Changing a nanobody against a DUF3016 domain-containing protein

The target is a DUF3016 domain-containing protein from Oxalobacteraceae.

Target sequence: MKPFSKTLLVSLSLLASSAAWAGVTVDFVKPEQFSDMPFNQSEKEAVLDKVGKHLELLGKNLPAGQNLKVEVLDIDLAGRLQPSRRALDDIRIMNGGADWPRMHVTYELEADGKVISSGDAQLSDLSYLNRINRYPSGESLRYEKQMLDDWFNKTFKPQTSSK

Starting nanobody: QVQLVESGGGLVQAGGSLRLSCAASGSISSDNYMGWYRQAPGKQRELVATILSPGIRIYADSVKGRFTISRDNAKNTVYLQMNSLKPEDTAVYYCRHVQVRGDDPTEYWGQGTQVTVSS

Co-folded model of the target and the binder:
């Protein structure tokens, strides 16, 4: 046995892998099969990171001691990829023709280690171009972020003043 | 330009553990992703794990629950803790680093480190 630091380093890191269960944990299930994502792997990862970070931000609105596990099963980004004009194009056209954002998520909400709520939700925003978006027009994923906001607030009601 | 230095590979018996490390150096953007892919002989390279941000991790189904990815941002280093190793985990493990500047990600790969799991 080594006298000191190796054992501590390995054991503590692994068991503390569940960094304090404050807020939201996000898993993406088979993201290579998502319905509408960029073609480039690193650009896909950027979308996943932004979606995940946004869900973590929303989780800060949960009551203390609650933890939400979200599994993202599908992402269909707002708009449509414009085909063919460009060699490896990722230009998205948003014109309202059957191009609204969609996501499929499942979730488990826990309090004190016990699941107090769970569900399976098919998110969409058919009116995404016809209503005021709370994010600036230059913000990445502004339509998906607003769709997630609406779902989270409706499902968990964290801004209800009685909390 | 980014240079990647991998370490921690080797020979281990089934049920054992290894910890891979990959240090990135050079011109590193603040917005970057790090991860691990592996390639066994005669197979295509496959994702093992990627860490996008501290709370956003992606694992291959075959390693979920056994492998843990983590990173130290101050050292620009990603780790892969591999527990309960199986002979099927035998492969060359490649570090992957992705720099994101705006919407233009740039991908870098390590030279690979061999992991061999004997029964």
């Amino acid at each position: 046995m080594k006298p000191f630091s190796k054992t501590l380093l390995v054991s503590l890191s692994l068991l503390a892998s569940s960094a304090a269960w404050a807020g939201v944990t996000v898993d993406f299930v088979k993201p290579e099969q998502f319905s509408d994502m960029p073609f480039n792997q690193s650009e896909k990862e950027a979308v996943l990171d932004k979606v995940g970070k946004h869900l973590e931000l929303l989780g800060k609105n949960l009551p203390a001691g609650q933890n939400l596990k979200v599994e993202v099963l599908d992402i269909d980004l707002a708009g449509r990829l414009q085909p063919s004009r460009r060699a490896l194009d990722d230009i998205r056209i948003m014109n309202g023709g059957a191009d609204w954002p969609r996501m499929h998520v499942t979730y488990e909400l826990e309090a004190d280690g016990k699941v107090i709520s769970s569900g399976d939700a098919q998110l969409s925003d058919l009116s995404y171009l016809n209503r005021i978006n709370r994010y600036p027009s230059g913000e990445s994923l502004r339509y998906e972020k607003q769709m997630l906001d609406d779902w989270f607030n409706k499902t968990f009601k964290p801004q209800t003043s009685s909390k | 330009q980014v240079q990647l230095v991998e370490s921690g590979g080797g020979l281990v018996q089934a049920g054992g553990s290894l910890r891979l490390s990959c240090a990135a150096s050079g011109s590193i953007s603040s917005d970057n992703y790090m991860g691990w892919y592996r390639q066994a002989p005669g197979k295509q390279r496959e994702l093992v794990a990627t860490i996008l941000s501290p709370g956003i991790r992606i694992y291959a189904d075959s390693v979920k629950g056994r492998f843990t990815i983590s990173r130290d941002n101050a050292k620009n280093t990603v780790y892969l803790q591999m527990n309960s190793l199986k002979p099927e985990d035998t492969a060359v493990y490649y570090c992957r680093h992705v720099q994101v500047r705006g919407d233009d990600p740039t991908e870098y790969w390590g030279q690979g480190t061999q992991v061999t799991v004997s029964s």

Nothing here comes from an assay: the structures and all effects on binding are a model's predictions.

1. T50Y, in the nanobody's CDR2, is computed to be strongly unfavorable against the reference, meaning the best design so far, here the starting one. The threonine only grazes target E45, and with tyrosine there is no reliable bound pose. A large ring may not fit here. The change is dropped.

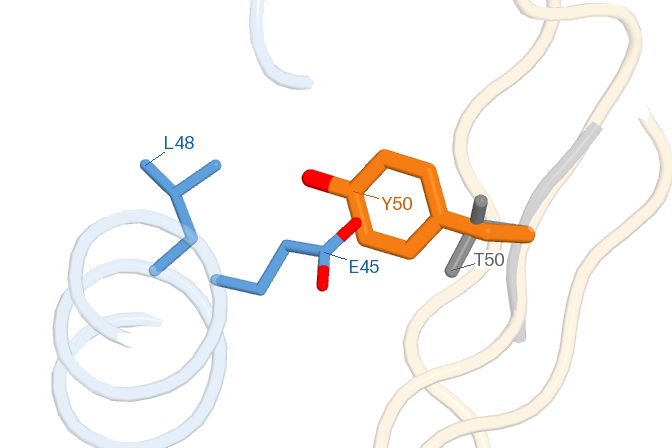
T50Y overlaid on the reference pose, with the old side chain gray, the new one orange, and target E45 and L48 blue. Each close-up shows one of several predicted models, with close polar atoms joined by dashes; some don't hold up in repeat predictions, and the text doesn't count them.

2. T50Y+D103R also comes out as strongly unfavorable. D103, in CDR3, brushes target K50, so arginine could bring like charges together. But T50Y alone already leaves the pose uncertain, so this step says little about D103R. Neither change is kept.

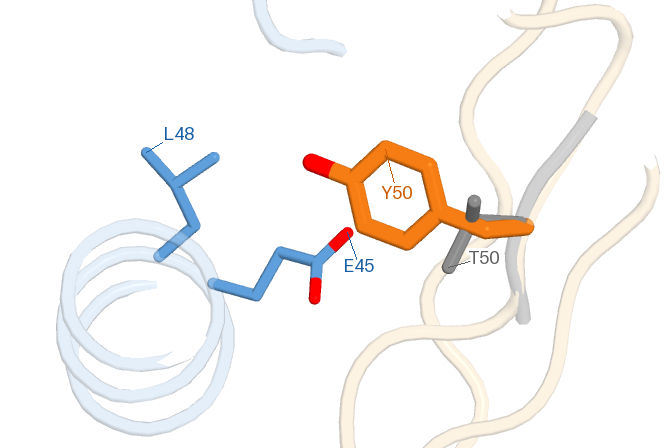
T50Y from this pair, overlaid on the reference pose beside target E45 and L48.

3. D31K+R101D is computed to be favorable and becomes the reference. In CDR1, D31 puts a negative charge close to target D49. Lysine turns that mismatch into a salt bridge, although it also sits near the positive target K53. Position 101, in CDR3, has no steady contact as either residue. The new bridge is the likelier explanation, but neither change is tested alone.

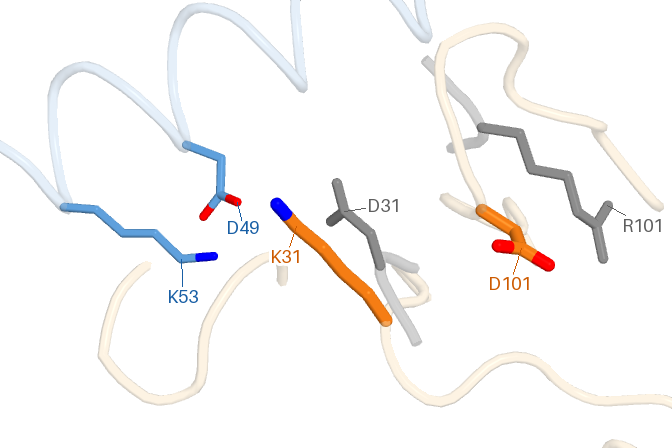
D31K+R101D, with target D49 and K53.

4. For L52G+R96H, the computed effect is strongly unfavorable. L52, in CDR2, rests against target E45, L48 and D49, while R96, in CDR3, hydrogen-bonds to target S42 and forms a salt bridge with E45. Glycine removes the packing side chain, and histidine is shorter than arginine and mostly neutral. Either loss could explain why the variant cannot be placed reliably. The reference stands.

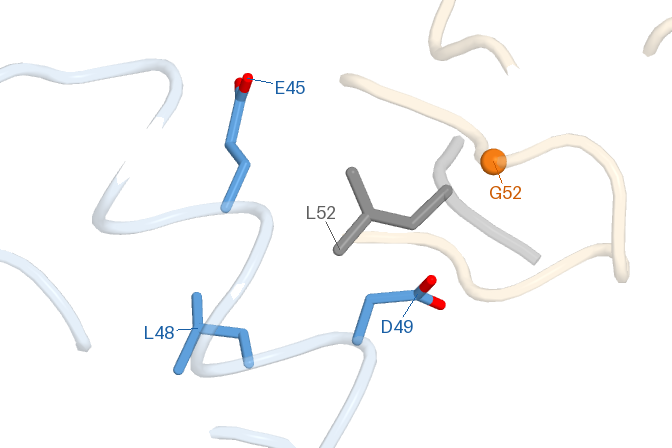
L52G superimposed on the reference pose, with target E45, L48 and D49.

5. Y33K+I58Y is computed to be highly unfavorable and is discarded. Y33, in CDR1, lies against target E45 and D49 and hydrogen-bonds to D49, while I58, in CDR2, packs against target L48. Lysine might seem suited to those acids, but it lacks the ring's flat packing surface, and tyrosine at 58 may crowd its site. With no dependable pose, the cause stays open.

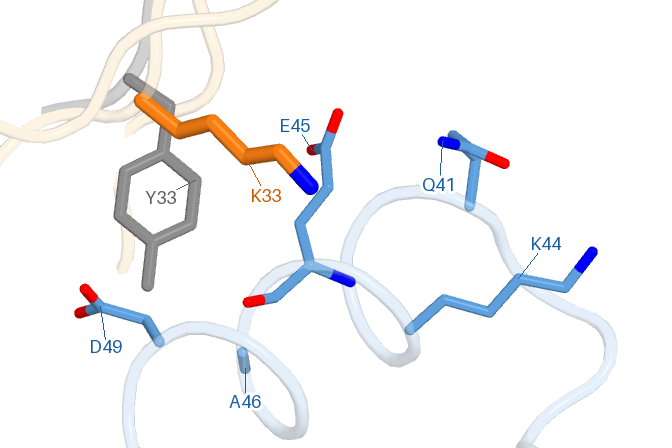
Y33K overlaid on the reference pose, with target Q41, K44, E45, A46 and D49.

6. L52N+S53Y, both in CDR2, is predicted to be strongly unfavorable. In the reference, S53 hydrogen-bonds to target D49 through backbone and side chain, and both bonds to and packs against target K53. Tyrosine probably cannot reproduce that close geometry, while asparagine at 52 puts a polar amide where leucine meets target L48. No convincing pose emerges, and the pair is set aside.

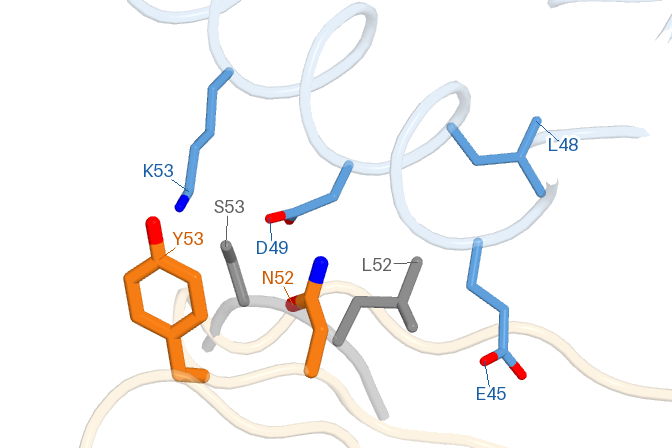
L52N+S53Y on the reference pose, with target E45, L48, D49 and K53.

7. With S53W+I58Y, the computed result is again strongly unfavorable, and the reference is unchanged. Tryptophan removes the serine hydroxyl next to target D49 and K53, and tyrosine adds bulk next to target L48. The placement becomes uncertain. Crowding against the target helix is plausible, though neither position has been changed alone.

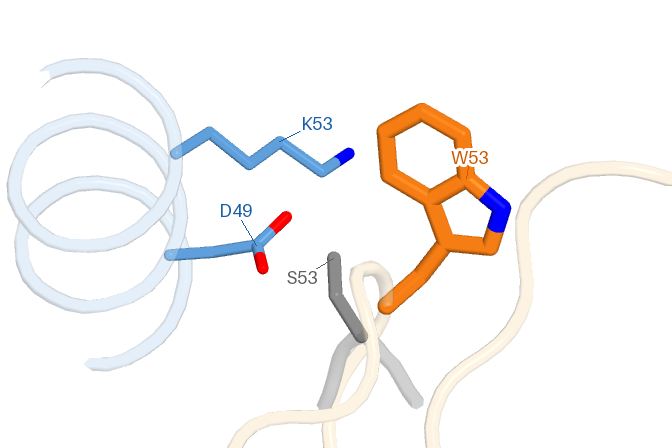
S53W superimposed on the reference pose near target D49 and K53.

8. Y33N+T50D is computed to be very unfavorable and is not kept. Asparagine gives up the ring that covers target E45 and D49, and aspartate at 50 brings a negative charge near E45. Lost packing and repulsion could both contribute, but there is no trustworthy pose to check them against.

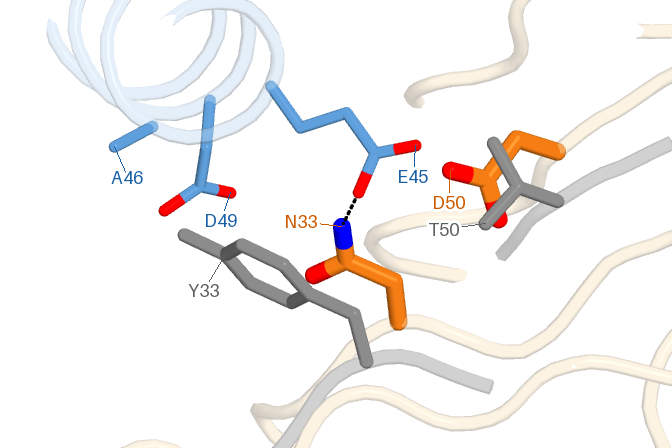
Y33N+T50D, with target E45, A46 and D49.

9. R96G has a strongly unfavorable computed effect and is dropped. Glycine can supply neither the hydrogen bond to target S42 nor the salt bridge to target E45, and the nanobody no longer settles into a reliable pose. This change is isolated, so it points directly to the arginine's importance, probably for its reach and charge, though glycine may also loosen the base of CDR3.

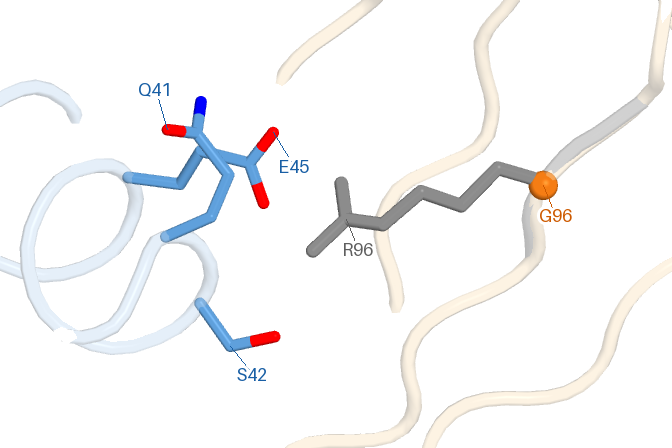
R96G overlaid on the reference pose, with target Q41, S42 and E45.

10. M34R+I58V is computed to be favorable, and both changes join the reference. Position 34, in CDR1, makes no steady target contact before or after. At 58, isoleucine's packing against target L48 gives way to light valine contacts with target F28, P31 and L48. The smaller hydrophobic side chain may let CDR2 sit more comfortably, but the contacts do not clearly explain the gain or say which change supplies it.

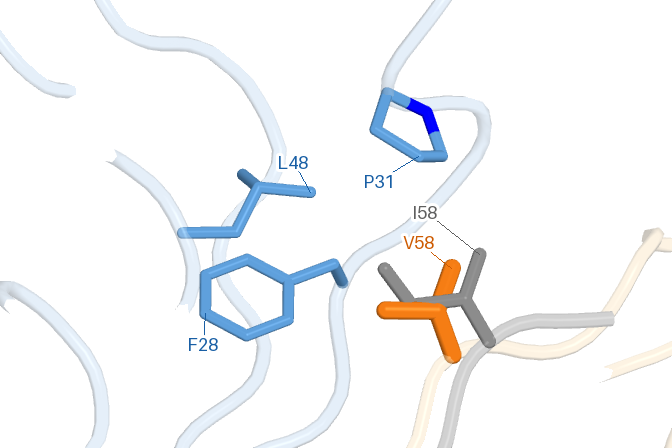
I58V, with target F28, P31 and L48.

11. The prediction for L52Y+R96L is strongly unfavorable, so the reference holds. Leucine at 96 cannot make arginine's polar contacts with target S42 and E45, a loss that may be enough on its own, judging from step 9. Tyrosine at 52 may also be too large for leucine's place against target E45, L48 and D49. The variant has no dependable pose.

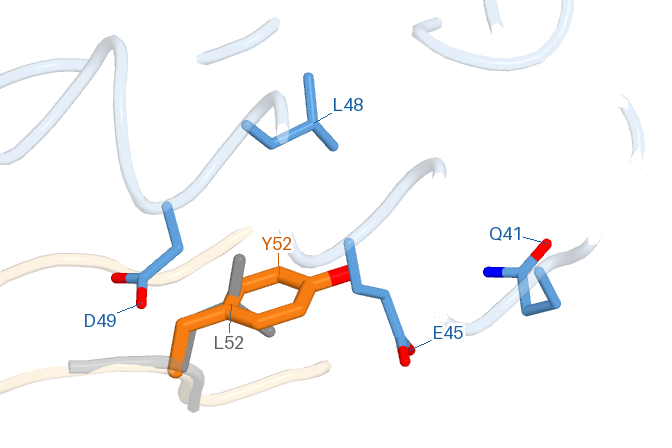
L52Y on the reference pose, with target Q41, E45, L48 and D49.

12. Q99N, in CDR3, is computed to be about neutral and is not carried forward. Neither amide makes a lasting contact with the target, which fits the lack of effect from shortening the side chain.

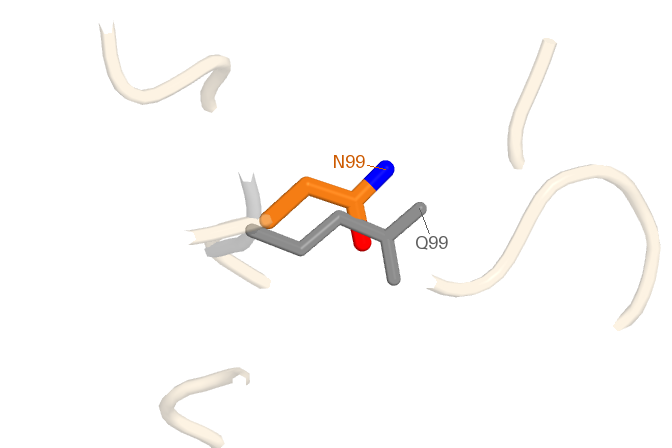
Q99N, with no target residue close enough to draw.

13. Q99D+P105S, both in CDR3, leaves the prediction essentially unchanged, and the reference stays. Position 99 still makes no steady contact. P105 lies against target S42 and E43 in the starting design but has no steady contact in the current reference, and serine only skims S42. This part of the loop appears tolerant.

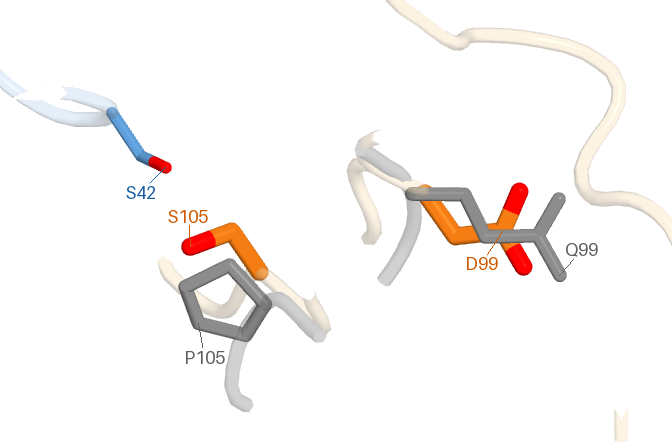
Q99D+P105S, with target S42.

14. P54Y, in CDR2, is computed to be strongly unfavorable and is discarded. The proline has no steady target contact, so lost contacts do not explain why the pose becomes unreliable. Proline restricts the backbone and may shape the turn that presents its neighbors L52 and S53, or tyrosine may simply be too bulky.

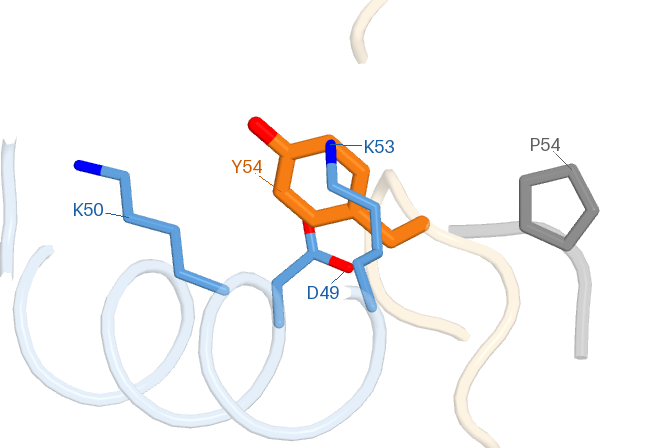
P54Y overlaid on the reference pose, with target D49, K50 and K53.

15. G55T, also in CDR2, is computed to be favorable and becomes the reference. Glycine only brushes target E56, whereas threonine hydrogen-bonds to it, packs against target T25 and makes a backbone-to-backbone hydrogen bond with target V26. Elsewhere, nanobody R57 gains a backbone bond to V26, I56 gains packing against target F28, and framework L47 meets target P31. In exchange, nanobody Y33 loses its packing against target A46, and S53 loses its hydrogen bonds to target D49. The pattern suggests that CDR2 shifts toward the target's strand and pairs with its edge.

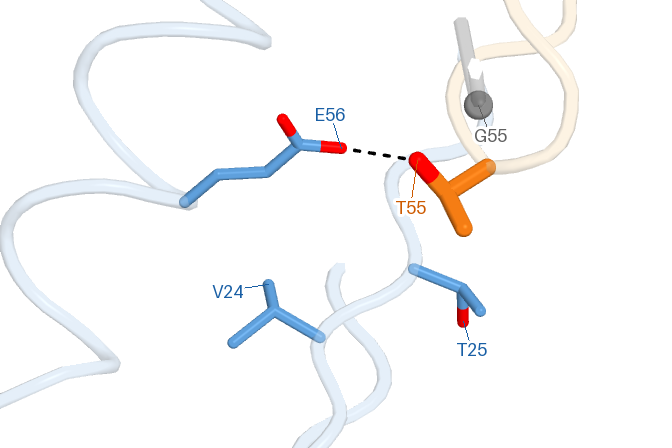
G55T, with target V24, T25 and E56.

The best design overall carries D31K+M34R+G55T+I58V+R101D and is computed to be far more favorable than the start, with a confidently predicted interface.

Final nanobody: QVQLVESGGGLVQAGGSLRLSCAASGSISSKNYRGWYRQAPGKQRELVATILSPTIRVYADSVKGRFTISRDNAKNTVYLQMNSLKPEDTAVYYCRHVQVDGDDPTEYWGQGTQVTVSS

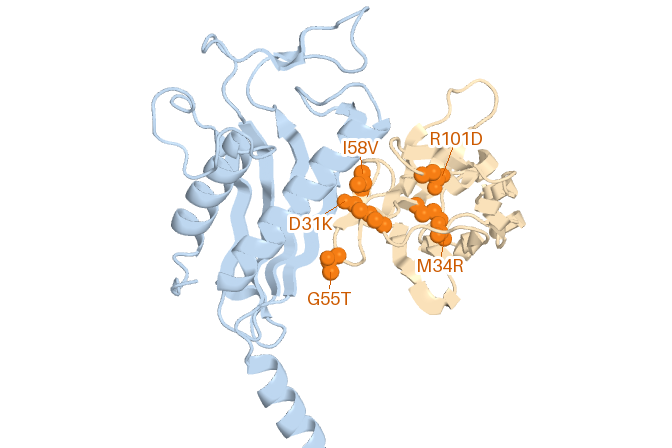
The whole final complex, with the target pale blue, the nanobody pale orange, and side chains that differ from the start as orange spheres.

The predictions favor a binder that engages both a helix and a strand of this target. Along the helix, they favor positive side chains facing the acids: nanobody K31 at target D49, and R96 at target E45. The aromatic Y33 and aliphatic L52 pack across those same acids, with L52 also reaching target L48, and framework Y37 hydrogen-bonds to target Q41.

Along the strand, they favor backbone pairing, with nanobody T55, R57 and Y59 bonding along target V26, F28 and the adjoining loop residue K30. Threonine at 55 adds a hydrogen bond to target E56, and hydrophobic I56 and V58 cover target F28. Positive charge appears here too, as nanobody R57 forms a salt bridge with target D27, and framework K64 with target D27 and E71, although neither position is varied.

The predictions argue against removing nanobody R96 or putting tyrosine at 50 or 54. Replacing Y33 or L52, adding an acid at 50, and placing large aromatics at 53 or 58 also look risky, though that evidence comes only from paired changes. Positions 99 and 105 appear to tolerate the small polar or acidic replacements tried, with no predicted gain.